Designing a minibinder for an Actinoplanes STAS domain protein

This site on a STAS domain-containing protein from Actinoplanes poses a mixed chemical problem. Its helices expose greasy and aromatic side chains, while neighbouring loops carry acidic ones. A binder must cover the first kind and accommodate the second. All structures and binding outcomes here come from computation, not measurement.

Target sequence: MVVERTPESCLRVQVTRTGPALVCIAVAGELDLDTAGVLAGRVRDALGLIQPDTMLLDLEKLEFIDVAGVRTLYELHAAAAAVDCTLVIRHAPRTTRWILSVLGLDELFALADRRQRHPEPGS

The starting binder, a 63-residue miniprotein: NPYRKAIKYFFGRDKKGKSFLAEPEGLSEEDEEEFAKLMREAFFQGKSNEEMVKIALEFLERI

The two are predicted to dock like this:
Amino acid sequence: MVVERTPESCLRVQVTRTGPALVCIAVAGELDLDTAGVLAGRVRDALGLIQPDTMLLDLEKLEFIDVAGVRTLYELHAAAAAVDCTLVIRHAPRTTRWILSVLGLDELFALADRRQRHPEPGS
Amino acid sequence: NPYRKAIKYFFGRDKKGKSFLAEPEGLSEEDEEEFAKLMREAFFQGKSNEEMVKIALEFLERI
């Protein structure tokens, strides 16, 4: 079973190019201090190699996130924005959405459509 | 007891004993806004998950 991993430290990241300027990054498992580097590396590689306008982080299968995980998402959003890429989150579990809202980050990630295609992001 | 209920849902632990932030129940909107302000300040100051849990527990003891 490909999903048989220790839940404490395992993170799976699948990168799928869904259009010439659009990348979907599916994240499964646990995002914490130990695993955040895996996600950050994959995101930075995609930013450099693909140069997409939008990255969609699909968190449907995220099982755990802590403060270090959220901090990594925040930093990756800033890194993407520095090269004109909007990083957005899709399918986050309710608890993850709540944590992002509490930290004032839900608007940052809830602008789900690419800014070039979405004329009013709802500011 | 709304206090004990909020702690149980807010700081649940997974089966490995890791603490995480979880949505509380039973807080007024005003208390939720103050809680959010405290959490945001701690987050952008670089506090760890454990430190933020401690700050949250201290807040819940005040209300």

Each variant is made from the current lead, initially this starting binder, and compared with it. Residues belong to the binder unless marked as the target's.

Problem. How is the F20L, E23L variant predicted to fare against the current lead?

Solution. It fares worse. In the binder's long loop, F20 grazes target F64 and E23 rests on target W98; neither leucine keeps a steady contact. The binder shifts, and although R13 reaches target E30 and F64, P24 and F35 leave target W98. Uncovering that tryptophan may be the cost. The edits are dropped.

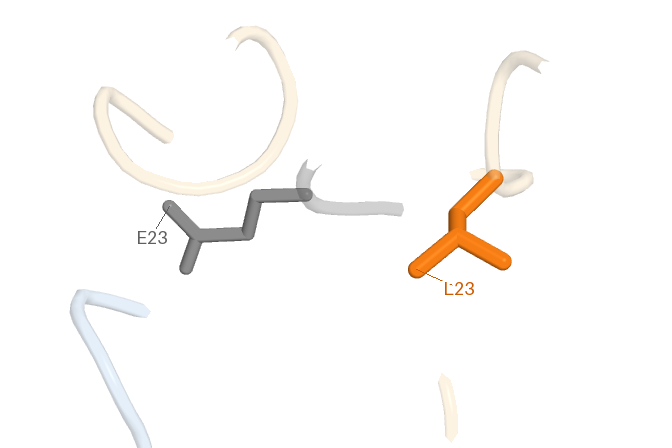
E23L, with the old binder overlaid on the new pose and no target residue near enough to draw; close-ups show old side chains gray, new ones orange and target residues blue. Each close-up shows one of several predicted models, with close polar atoms joined by dashes; the text counts only contacts that most of the models share.

Problem. Is the binder expected to bind worse after A22Y and R40E?

Solution. Yes, worse. Loop position 22 makes no steady contact either way. R40, in helix 2, hydrogen-bonds to the backbone of target V102 and lies against target V102, L103 and G104. E40 keeps only the L103 contact, and the pose moves. Glutamate cannot normally donate a hydrogen bond, a plausible explanation, though A22Y may contribute. Neither edit is kept.

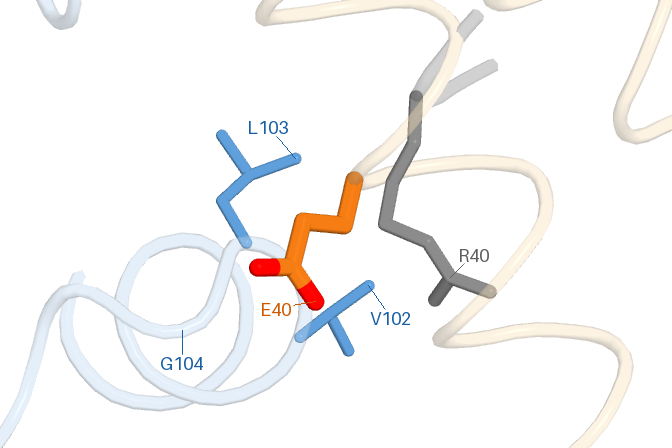
R40E beside target V102, L103 and G104.

Problem. Is the binder predicted to bind better with R40Q?

Solution. Yes, better. Glutamine gives up arginine's packing against target V102 and G104 but keeps the L103 contact and the hydrogen bond to the V102 backbone. A shorter, neutral donor seems to suit this greasy helix end. This variant becomes the current lead.

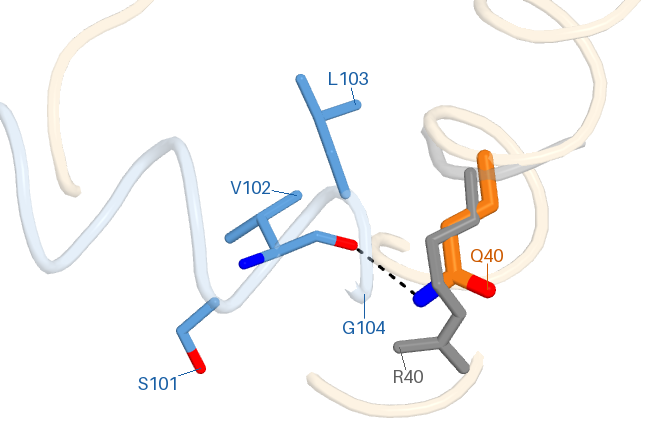
R40Q beside target S101, V102, L103 and G104.

Problem. Can F10Q with F20Y be regarded as beneficial for predicted engagement?

Solution. Yes, the pair is beneficial. Position 10, in helix 1, has no steady contact in the current lead or the variant. Y20 settles against target F64, which F20 only brushes, while A36 and M39 leave target V102. Firmer aromatic packing may explain the gain, but neither edit is tested alone. Both enter the current lead.

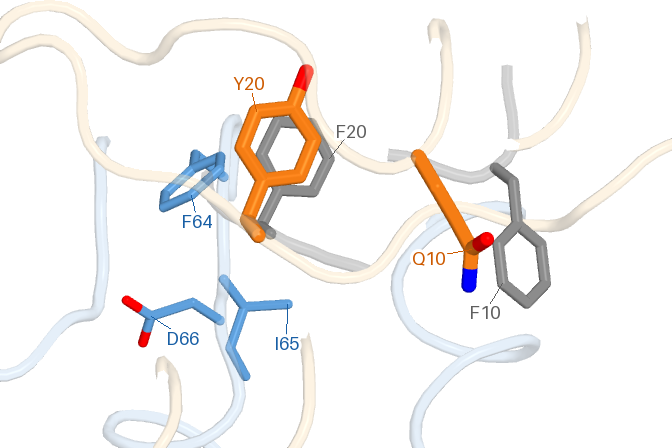
F20Y and F10Q, with target F64, I65 and D66.

Problem. Would the K5Y, N49P variant be preferred for predicted binding?

Solution. No, the current lead is preferred. Position 5, in helix 1, stays off the target. N49, in helix 3, sits against target D66 and V67 and hydrogen-bonds to the V67 backbone. Proline retains only the V67 packing, the binder shifts, and K16 loses its salt bridge to target D34. The missing hydrogen bond is a likely cause.

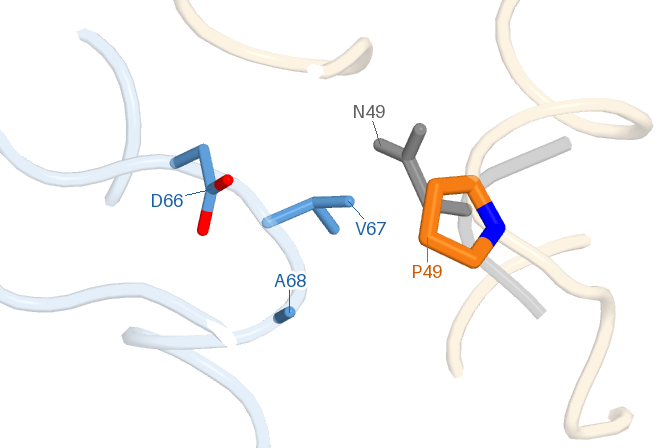
N49P beside target D66, V67 and A68.

Problem. Does I7M push the predicted affinity up or down?

Solution. Neither, it seems. This helix 1 position makes no steady target contact as isoleucine or methionine, so one hydrophobic side chain replaces another with little apparent consequence. The current lead stays.

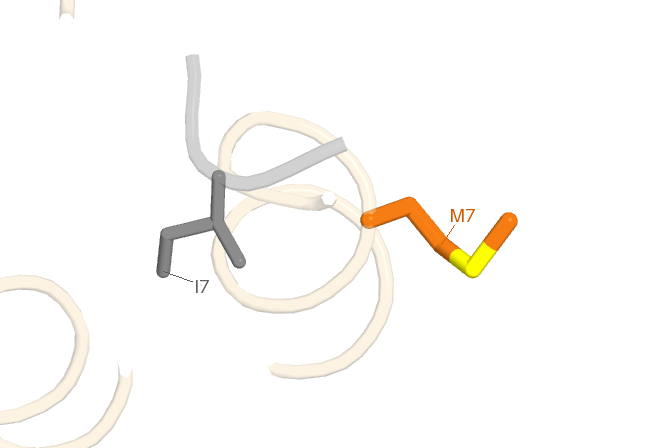
I7M, with the old binder overlaid on the new pose and no target residue in range.

Problem. How does the N1S, I7M variant compare in the predictions?

Solution. It fares about equally. Neither the binder's first residue nor position 7 engages the target, before or after. K15 loses its salt bridge to target E30, while D14 moves away from the like charge of target D32; these changes may cancel or simply matter little. The edits are not kept.

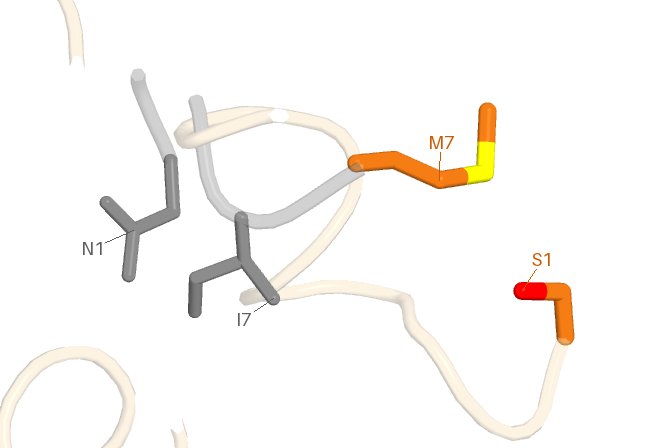
N1S and I7M, with the old binder overlaid on the new pose and no target residue in range.

Problem. Is modelled binding worse after K5Y and I7M?

Solution. No, it is about the same. Both helix 1 positions remain off the interface. The bridge from K15 to target E30 disappears again, suggesting that it is dispensable. The current lead is unchanged.

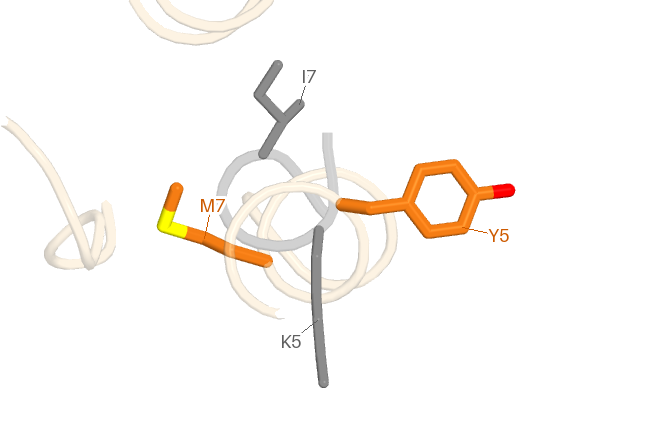
K5Y and I7M, with no target residue near enough to draw.

Problem. Is binding expected to improve with K15R and F43R?

Solution. No, it is far worse, and no reliable pose emerges. In the current lead, loop residue K15 pairs with target E30, and F43 of helix 2 nestles among target V67, V70, R71, Y74, L103 and L105. K15R preserves charge, whereas F43R would put a charge in a largely hydrophobic pocket beside target R71. That makes F43R the likelier cause, though it is not isolated. Both are discarded.

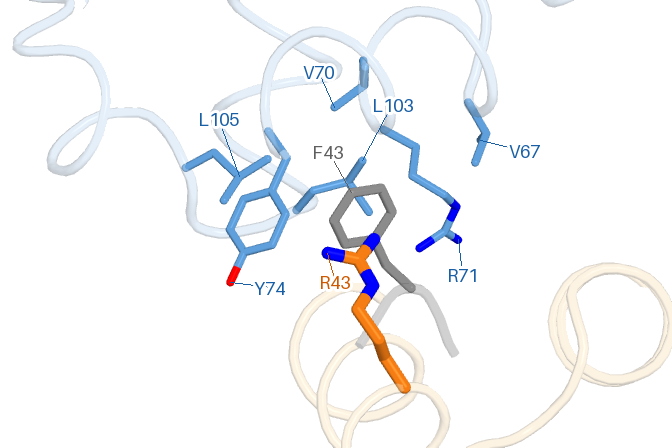
F43R overlaid on the earlier design's pose, with target V67, V70, R71, Y74, L103 and L105.

Problem. Are Y9M and S48T together beneficial for predicted engagement?

Solution. No, they are inconsequential. Position 9 in helix 1 and position 48 in the loop before helix 3 have no steady target contacts, old or new. K15 releases target E30 without evident cost. Neither edit is retained.

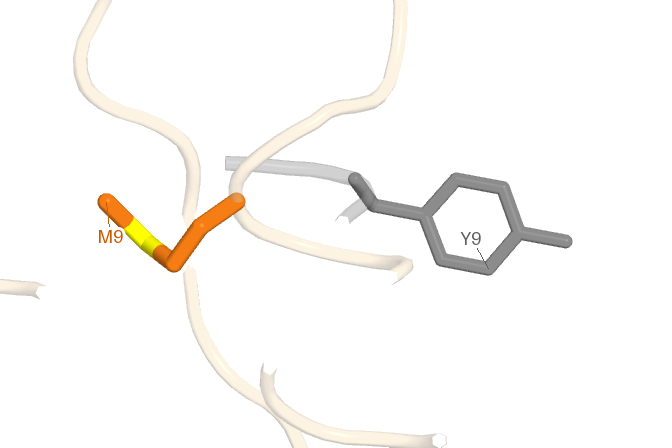
Y9M, with no target residue in range.

Problem. Would the predictions prefer the K16H, P24M variant?

Solution. No, they favor the current lead. Both edits lie in the long loop. Histidine, usually uncharged, loses K16's salt bridge to target D34, while M24 touches target W98 as proline does. The pose changes: Q10, F11 and R13 gain contacts, but Y20 leaves target F64 and L21 leaves target V67. Losing the charge or proline's rigidity could unsettle the loop.

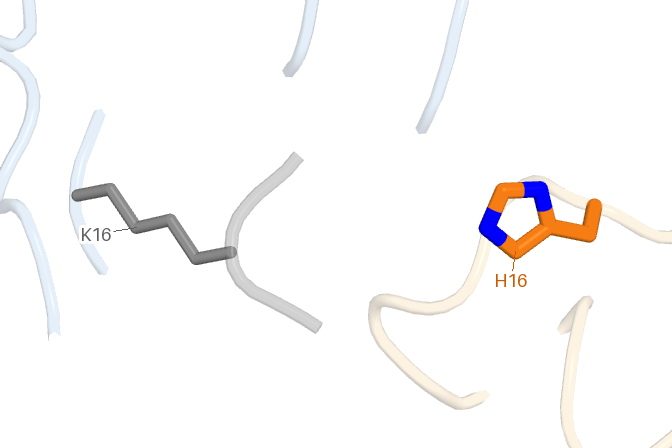
K16H, with the old binder overlaid on the new pose and no target residue in range.

Problem. Do A22S and N49G move the computed affinity up or down?

Solution. Down. Loop position 22 skims target W98 either way. G49 loses asparagine's hydrogen bond and its contact with target D66, and hardly reaches target V67. L21 also leaves that valine, although A36 and M39 regain target V102. Glycine and proline both lose the bond, which points to a role for the asparagine side chain. The pair is dropped.

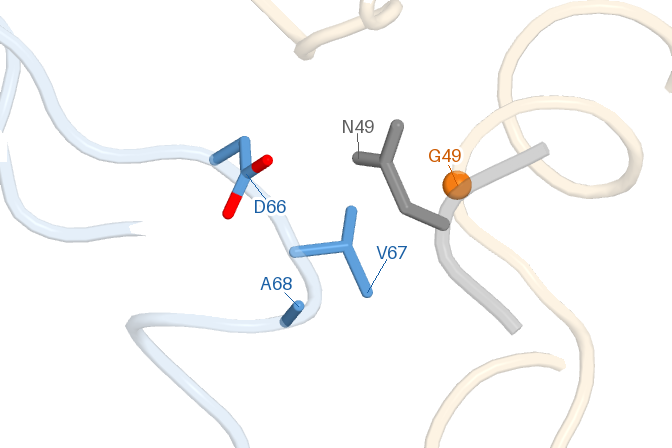
N49G beside target D66, V67 and A68.

Problem. How is Y9M alone predicted to fare?

Solution. About equally. Neither side chain at this helix 1 position holds on to the target. D14 moves away from target D32, but easing that possible repulsion brings no clear gain. The current lead stands.

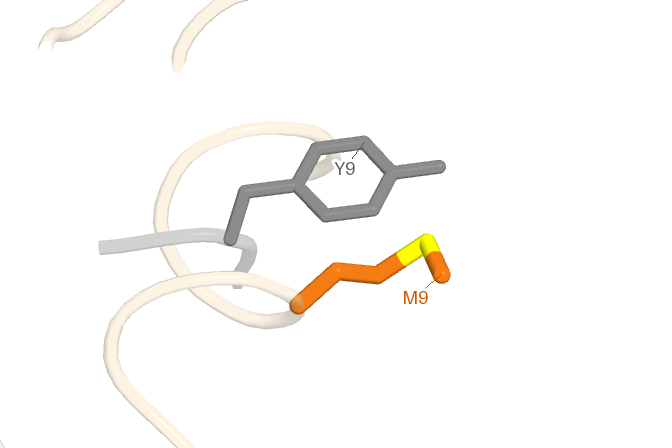
Y9M, with no target residue near enough to draw.

Problem. Is the binder expected to be worse after E23M and Q40M?

Solution. Yes, far worse. The methionines preserve packing, position 23 against target W98 and position 40 against target L103, and M39 regains target V102. However, E23's salt bridge to target R94 and Q40's hydrogen bond to the target V102 backbone both vanish. Greasy contact apparently cannot replace these polar links, though their separate shares are unknown. Both edits are rejected.

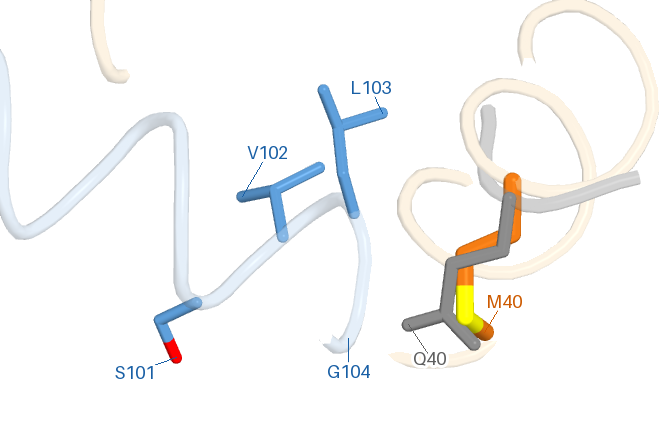
Q40M beside target S101, V102, L103 and G104.

Problem. Does modelled binding improve with K5Y alone?

Solution. No, it is about the same. Neither lysine nor tyrosine makes steady target contact from this part of helix 1, which suggests that N49P drives the decline of the earlier K5Y, N49P variant. K5 stays.

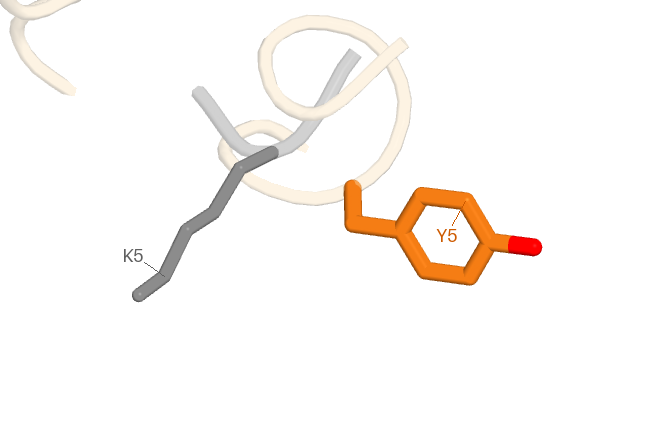
K5Y, with the old binder overlaid on the new pose and no target residue in range.

Problem. Can V53Y be considered beneficial for predicted engagement?

Solution. No, it is detrimental. Position 53, in helix 3, has no steady target contact either way, yet the binder moves. A6 and Q10 reach target W98 and F11 reaches target V67, while L21 leaves target V67 and K16 leaves target D34. The bulky ring may disturb the binder's own packing, though the contacts cannot establish that. V53 stays.

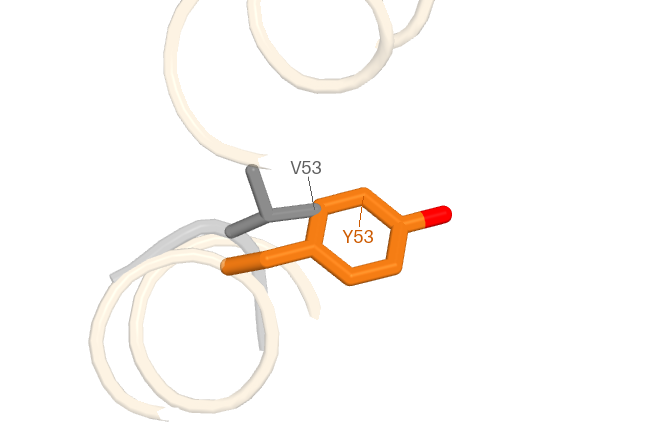
V53Y, with no target residue in range.

Problem. Would the K15Y, A22I variant be preferred for expected binding?

Solution. No; neither design comes out ahead. Y15 replaces the salt bridge to target E30 with a hydrogen bond and packs against target E30 and F64. K16 switches from target D34 to E30, and I22 grazes target W98 as alanine does. The loop seems to trade comparable interactions, and the current lead is retained.

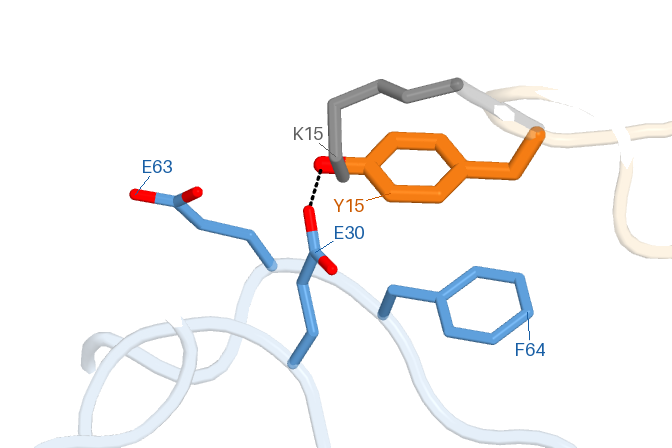
K15Y, with the old binder overlaid on the new pose, beside target E30, E63 and F64.

Problem. Does S19P send the predicted affinity up or down?

Solution. In neither direction, it seems. This loop position lacks steady target contact as serine or proline. D14 comes near another like charge, target D66, without a clear penalty. The edit is not kept.

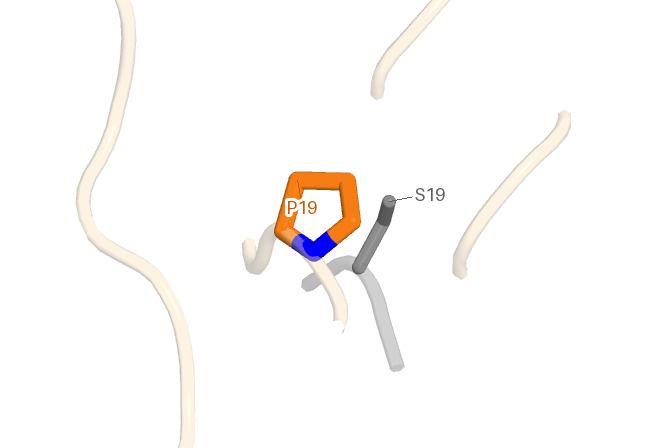
S19P, with no target residue near enough to draw.

Problem. How does N49P alone fare in the predictions?

Solution. It fares far worse. Proline still touches target V67 but loses the hydrogen bond to its backbone and the contact with target D66. The binder shifts and K16 leaves target D34, while A36 and M39 regain target V102. This edit suffices to cause the decline, plausibly because asparagine helps fix the pose. The contacts do not explain why the drop is larger without K5Y. N49 stays.

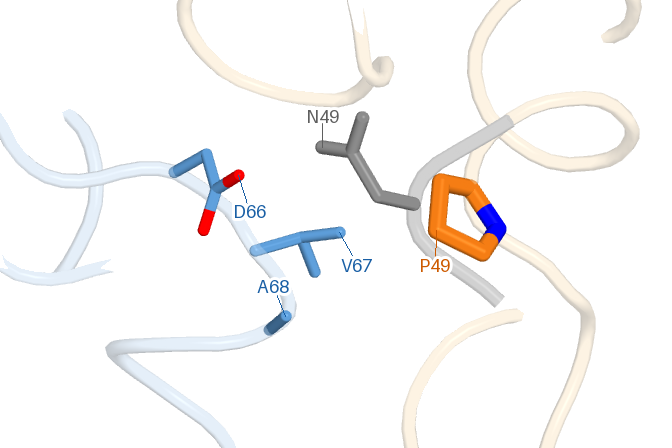
N49P with target D66, V67 and A68.

The best design overall carries F10Q, F20Y and R40Q. It is predicted to bind far better than the starting binder, with a confidently modelled interface.

Final sequence: NPYRKAIKYQFGRDKKGKSYLAEPEGLSEEDEEEFAKLMQEAFFQGKSNEEMVKIALEFLERI

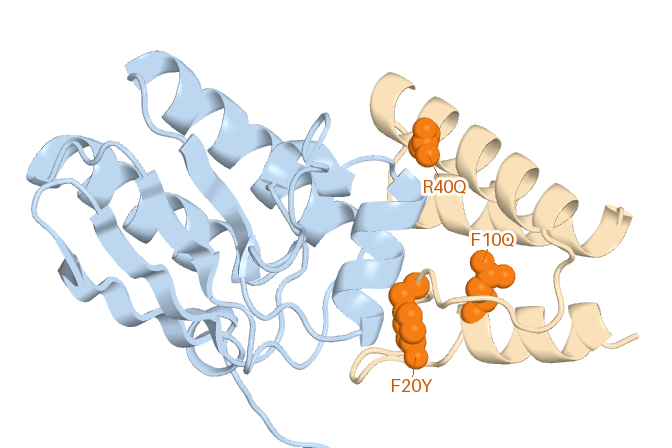
The whole final complex, with the target pale blue, the binder pale orange and side chains that differ from the start as orange spheres.

The predictions favor a hydrophobic centre held by well-placed polar links. Aromatic F43 fills the target pocket around V70, L103 and L105, flanked by F44 on target Y74 and M52 on target V67. L21, P24 and F35 cover target W98, and Y20 meets target F64. Around this centre, the favored arrangement has glutamine at 40 and asparagine at 49 bonding to the target backbone, and acidic E23 facing target R94. K15, K16 and K18 complement the target's acidic E30 and D34, although individual bridges there appear exchangeable.

The predictions argue against proline at 49 and tyrosine at 53. With less certainty, since these edits come in pairs, they also disfavor arginine at 43, glycine at 49, glutamate or methionine at 40, and greasy replacements for E23. The edits tried at positions 1, 5, 7, 9, 19 and 48, all lacking steady target contact, offer no clear predicted gain.